Mutating a minibinder against a response regulatory domain-containing protein

Target, a response regulatory domain-containing protein or one domain of it: MKKRNILYIGNHPEILEIVVRLLNAMPGQFGIGASGSEQAQQLFCEYDFDLVLLGCGISELAESALRTFFTNHKPTIVIVQHYGGGSGLLAGEIRTALGEPGKK

Starting binder, a minibinder of 75 residues: SLSRRERILRGLFGEIYMLMQELPEEREEAFLERLKREHPEEYEMVMEAYLEKFGGDDKKFEEYMKKKEEEEANQ

All structures and mutational effects described here were predicted by computer, and none was measured.

In trial 1, after R10K and E15A, the binder showed a predicted loss of affinity relative to the starting design, which remained the template. At binder position 10, in helix 1, lysine lay against the target's Y83 as arginine had. The binder's E15 had hydrogen-bonded to the target's H12 and touched its I15 and C56, whereas alanine reached only I15. Removing that polar side chain was the likelier cause, although the mutations were not separated.

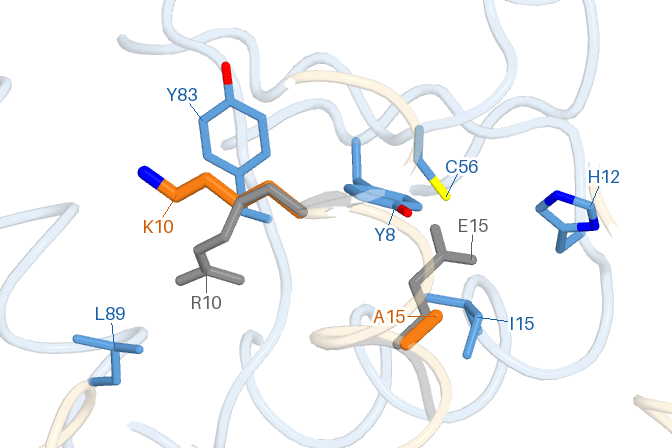
E15A and R10K near the target's H12, I15, C56 and Y83, with old side chains gray, new ones orange and target residues blue. Only one of the repeated predictions is pictured each time, with dashes for its possible hydrogen bonds; some don't hold up in repeat predictions, and the text doesn't count them.

In trial 2, R7Q was made, and predicted recognition of the target deteriorated sharply. The binder's R7 had formed a salt bridge with the target's E63 and a hydrogen bond to its Q81. Glutamine is shorter and uncharged, so it cannot form that bridge. The variant could not be placed reliably on the target, which left its contacts unknown.

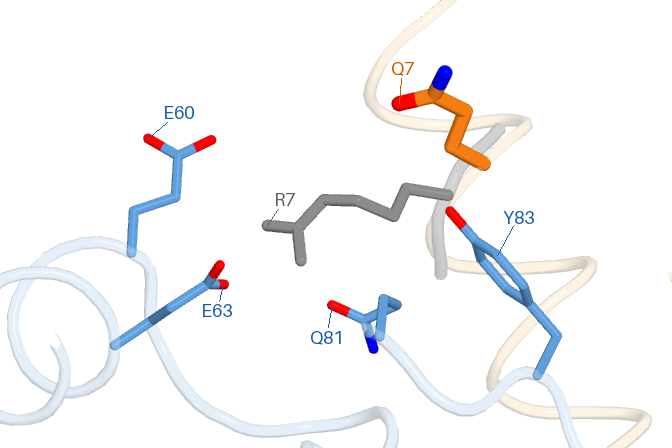
R7Q laid onto the earlier design's pose, near the target's E60, E63, Q81 and Y83.

In trial 3, modelled engagement of the target by the I8D, G11S variant persisted about unchanged. The binder's I8 had no stable partner, and aspartate only grazed the target's C56. Serine at position 11 settled against C56, which glycine had merely brushed, and the binder's R4 gained bonds to the target's E63 and I58 backbone. These additions brought no clear benefit, and the template stayed.

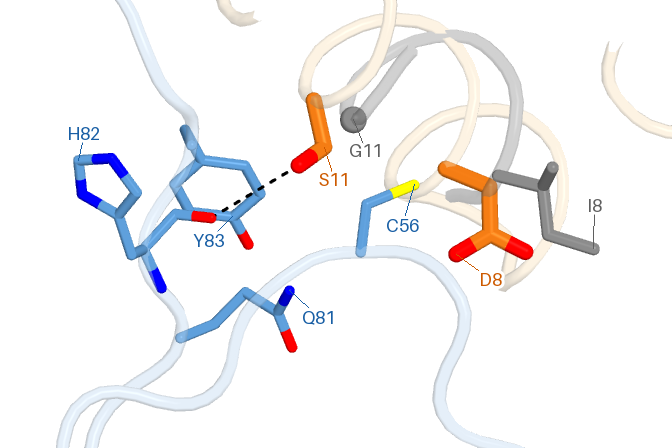
G11S and I8D beside the target's C56, Q81, H82 and Y83.

In trial 4, with G11S and E72Q in place, the binder was predicted to bind worse. Its S11 met the target's C56 and hydrogen-bonded to the H82 backbone. In binder helix 4, Q72 kept the glutamate's contact with the target's L89 and also reached G92. The added contacts did not explain the decline.

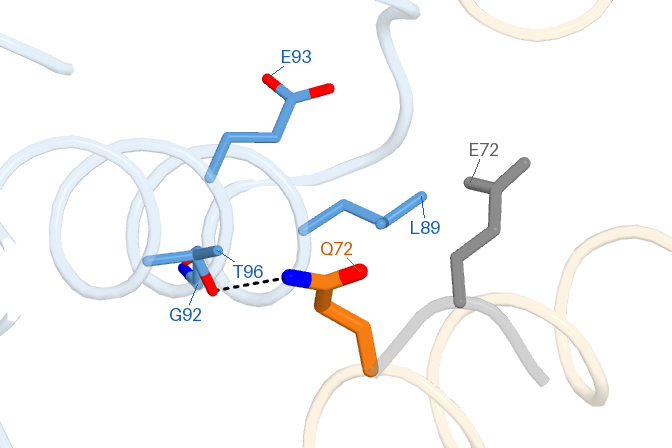
E72Q beside the target's L89, G92, E93 and T96.

In trial 5, once R5K, L19I and L51N were made, binding was expected to be better, and this variant became the template. Binder positions 5 and 51 had no lasting target contact before or after. In helix 1, L19 had rested on the target's I15 and I18, while isoleucine rested on E14 and I15. The binder's M18 also gained the target's H82. Isoleucine branches closer to the backbone and may have reseated the helix, but no mutation could be credited individually.

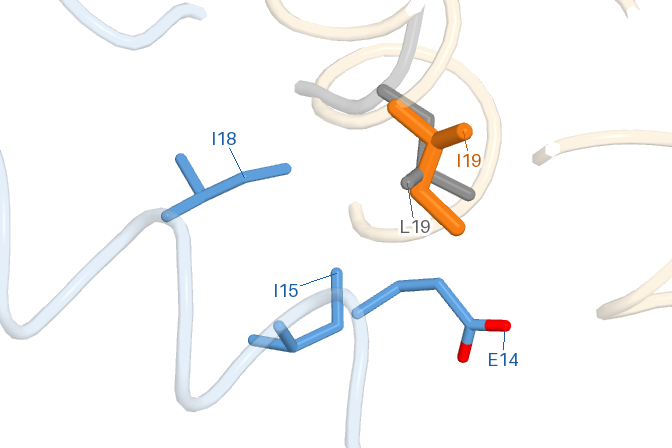
L19I against the target's E14, I15 and I18.

In trial 6, predicted binding after P24S and E62I was worse than that of the template. Neither binder position, one in a loop and one in helix 4, touched the target consistently in either form. Losing a rigid proline or a charged helix residue could have affected the binder's own fold, but the contacts offered no explanation.

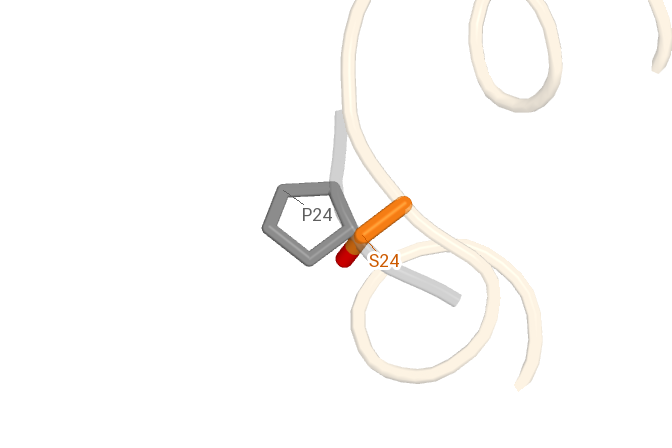
P24S, with no target residue close enough to be drawn.

In trial 7, Y17L and E72Y brought a predicted drop in affinity. The binder's Y17 had covered the target's G85 and G86, while leucine reached only G86, and the backbone hydrogen bond from the binder's G14 to the target's G85 disappeared. The new Y72 still touched the target's L89. Glycines leave their backbone exposed, so a flat ring may have suited this loop better than leucine did, though Y72 could have shared the blame.

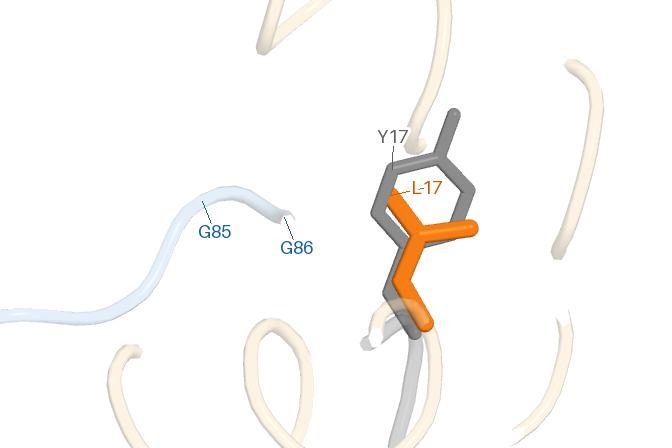
Y17L beside the target's G85 and G86.

In trial 8, A73L was made, and modelled recognition of the target improved. Alanine in binder helix 4 had scarcely reached the target's L89, whereas leucine packed against it. The binder's E69 also gained a hydrogen bond to the target's G88 backbone. The longer nonpolar side chain probably buried more of L89 and steadied this end of the interface. A73L joined the template.

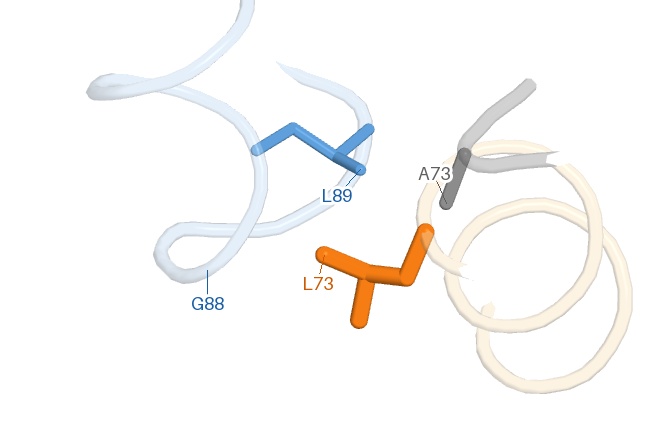
A73L beside the target's G88 and L89.

In trial 9, predicted engagement by the I8D variant waned. Neither residue at binder position 8 held a target contact, but others shifted. The binder's M18 left the target's H82 and S87 for V19 and G85, and its Q21 lost a hydrogen bond to the S87 backbone. The binder's R7 regained its bridge to the target's E63 without rescuing the design. Aspartate favors helices poorly and may have unsettled helix 1.

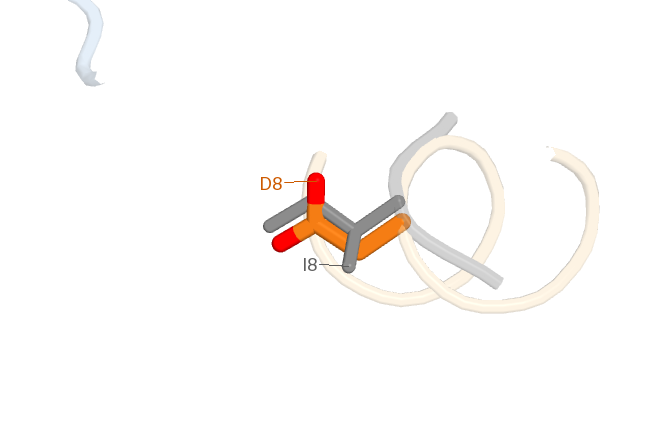
I8D, with no target residue near enough to appear.

In trial 10, with E69Y in place, the binder was predicted to bind far worse. Its E69 had touched the target's G86 and L89 and hydrogen-bonded to the G88 backbone. Tyrosine kept L89 but lay against G85 and bonded to that backbone instead, while the binder's Y17 lost both G85 and G86. The bulky ring apparently displaced a neighbor from the glycine loop, where the slimmer glutamate had left room for both.

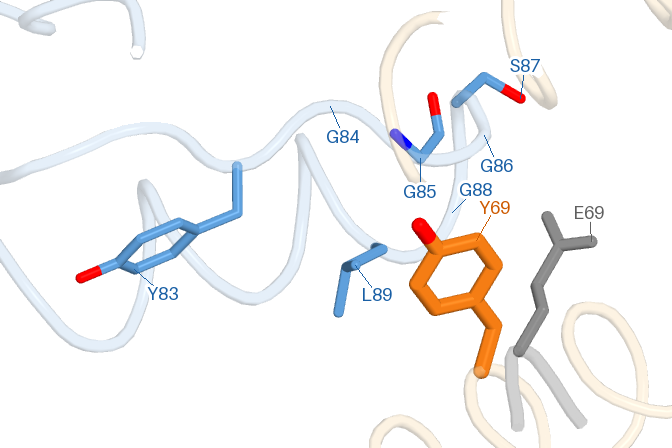
E69Y along the target's stretch from Y83 to L89.

In trial 11, given I8D, G11S and E72Q, binding was expected to be poorer. The binder's D8 grazed the target's C56, and S11 met C56 and Y83. Q72 stayed on the target's L89 and removed a negative charge near its E93. The binder's M18, however, lost the target's H82, G84 and S87. This resembled the shift with I8D alone and may have outweighed any relief of repulsion.

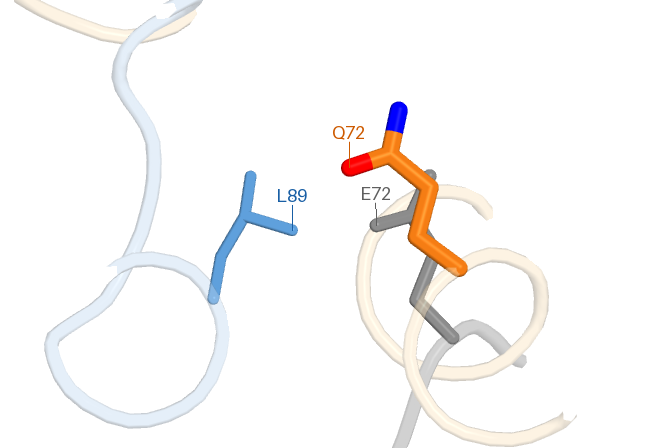
E72Q next to the target's L89.

In trial 12, computed binding after F13L fell below that of the template. Neither side chain at binder position 13 engaged the target, yet the binder's M18 lost the target's H82. The phenylalanine may have supported helix 1 from within the binder, although the contacts could not establish this.

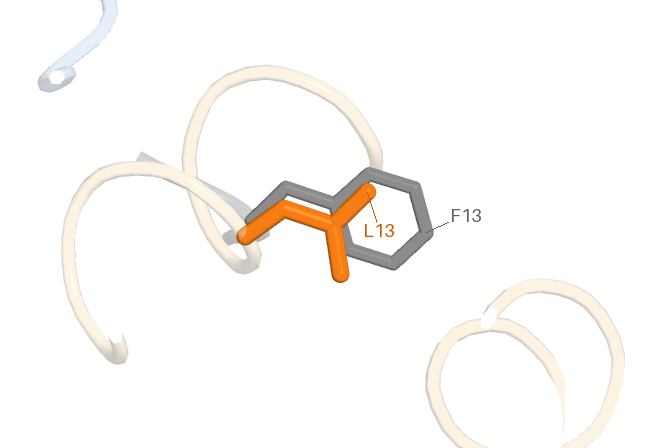
F13L, with no target residue within drawing range.

In trial 13, after G11S and E15D, the binder showed a predicted loss of affinity. Its S11 again met the target's C56. Aspartate at binder position 15 kept only the target's I15, giving up C56 and the hydrogen bond to H12, just as alanine had. Since the charge was preserved, glutamate's extra reach appeared to matter, though G11S was a confounding factor.

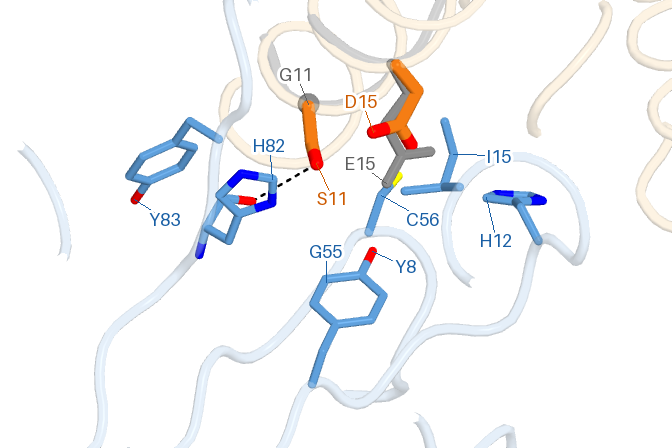
E15D and G11S near the target's H12, I15, C56 and Y83.

In trial 14, R4Y, G14A and E69Y were made, and predicted recognition deteriorated severely. The binder's Y4 only brushed the target's S59, as arginine had brushed E60, and A14 stayed as loosely against the target's Y83 to G85 as glycine had. The binder's Y69 lost the bond to the target's G88 and lay on Y83, G85 and L89, while Y17 again lost the glycine loop. E69Y alone had caused a large decline, so it could have accounted for this one.

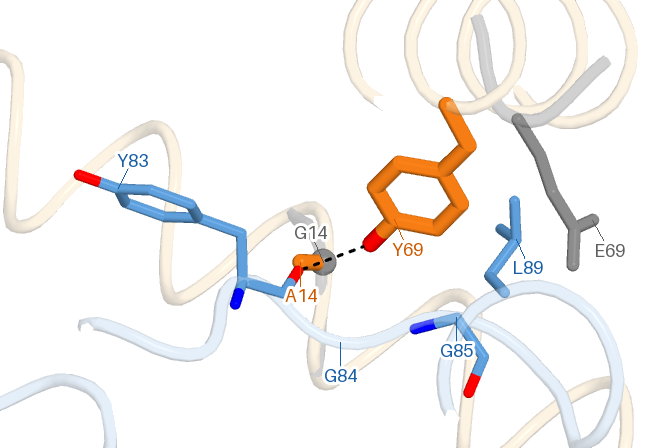
E69Y and G14A near the target's Y83, G84, G85 and L89, with the old binder laid onto the new pose.

In trial 15, modelled engagement by the H39K, E72Q variant intensified, and both mutations entered the template. In a binder loop, H39 had lacked a regular partner, whereas the longer lysine hydrogen-bonded to the target's G57 backbone. The binder's Q72 kept the target's L89 without glutamate's like charge near E93. Both changes made chemical sense, but neither was tested alone, and E72Q had already appeared in variants that fared worse.

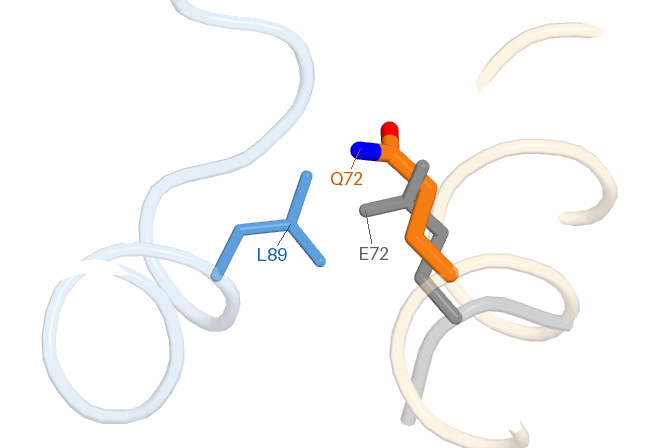
E72Q alongside the target's L89.

In trial 16, with R4Y, I8D and E22Y in place, the binder was predicted to bind much worse. Its Y4 gained the target's E60, and D8 brushed G57. The binder's E22, in helix 1, had formed a salt bridge and a backbone hydrogen bond with the target's R21. Tyrosine lost both, though it kept I18, reached L22 and still bonded to S87. The binder's Y17 and M18 also left the target's G86. The missing charge pair and this rearrangement probably both contributed.

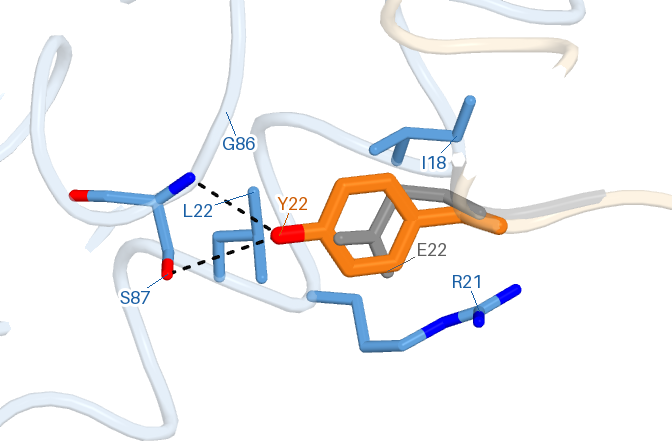
E22Y among the target's I18, R21, L22, G86 and S87.

In trial 17, once R10F and M18L were made, binding was expected to be far poorer. The binder's F10 hardly reached the target's Y83, on which arginine had rested. Its M18 had spanned the target's I18, H82, G84, G86 and S87, but leucine retained only I18 and G86. The binder's Q21 and E22 also lost side-chain hydrogen bonds to the target's S87. Flexible, unbranched methionine seemed to fit between the target's helix and loop better, though R10F may have added to the damage.

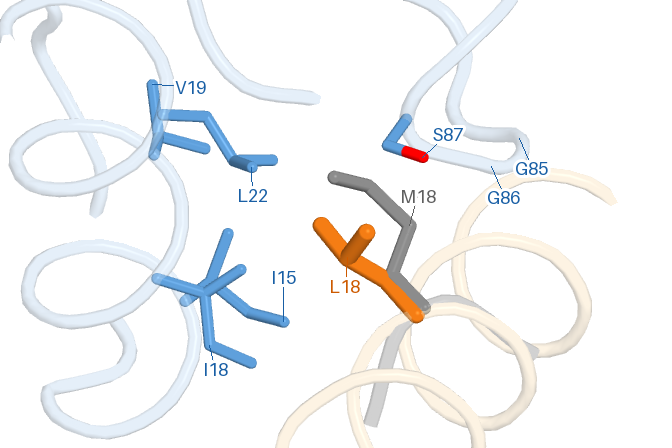
M18L near the target's I15, I18, V19, L22, G85, G86 and S87.

In trial 18, predicted binding after R4Y, G11S and G14A was far worse than that of the template. Binder position 4 stayed free of stable contacts, and S11 met the target's C56. The binder's G14 had formed a backbone hydrogen bond with the target's G85. Alanine touched G84 instead, and the binder's M18 lost the target's G84 and G86. Even a methyl group may have hindered the close approach of the backbones, although G14A was not isolated.

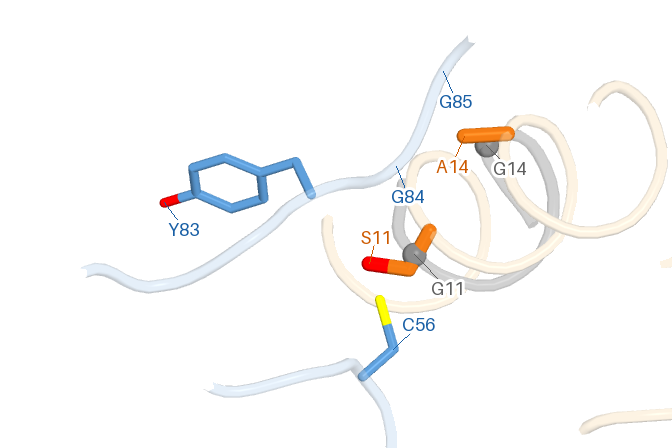
G14A and G11S beside the target's C56, Y83, G84 and G85.

In trial 19, R4Y and E22Y produced a predicted loss of affinity. The binder's Y4 only grazed the target's E60. Its Y22 touched the target's I18, L22 and G86 and kept the backbone bond to R21, but the salt bridge was again missing, and the binder's Y17 and M18 again left G86. The decline was milder than in trial 16, which differed only by I8D, suggesting that the aspartate had carried its own cost.

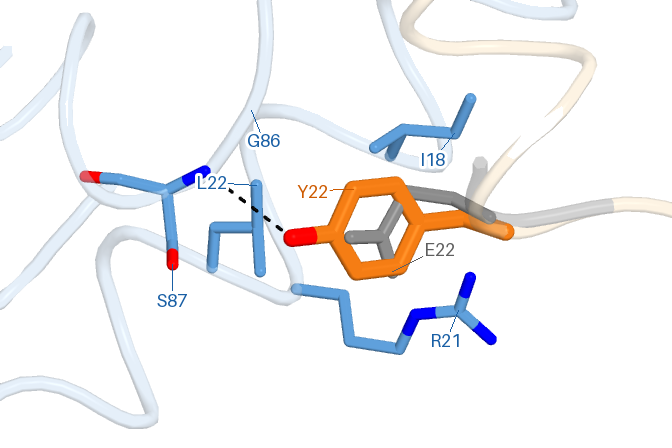
E22Y beside the target's I18, R21, L22, G86 and S87.

The best design was the template from trial 15, carrying R5K, L19I, H39K, L51N, E72Q and A73L. Its interface was modelled with confidence, and it was predicted to bind far better than the starting design.

Final binder: SLSRKERILRGLFGEIYMIMQELPEEREEAFLERLKREKPEEYEMVMEAYNEKFGGDDKKFEEYMKKKEEEQLNQ

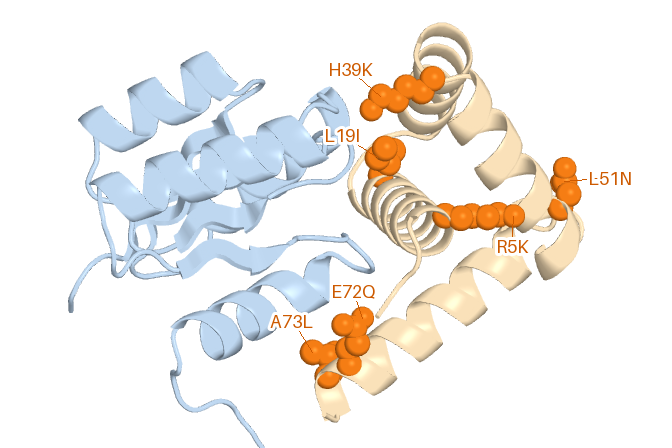
The final complex, with the target pale blue, the binder pale orange and the side chains that differ from the start as orange spheres.

The predictions favored a binder whose first helix lay closely along the target's glycine-rich loop, with glycine at binder position 14, a flat ring at 17 and flexible methionine at 18. Toward the target's H12 and R21, they favored glutamates at binder positions 15 and 22. Binder I19 covered the target's E14 and I15, while binder R27 and R34 paired with the target's E17 and E14. Most of these preferences rested on combined mutations or on contacts alone.

Single mutations gave firmer support for leucine at binder position 73, against the target's L89, and for glutamate over tyrosine at 69. They also favored keeping the binder's R7, I8 and F13, although none held a steady target contact in the final model. Binder K39, reaching the target's G57, and neutral Q72, near its E93, were favored as a pair. The predictions argued against crowding the glycine loop, shortening the binder's E15 or removing its charge partner for the target's R21. Extra contacts alone, such as those of G11S, were no reliable sign of better predicted binding.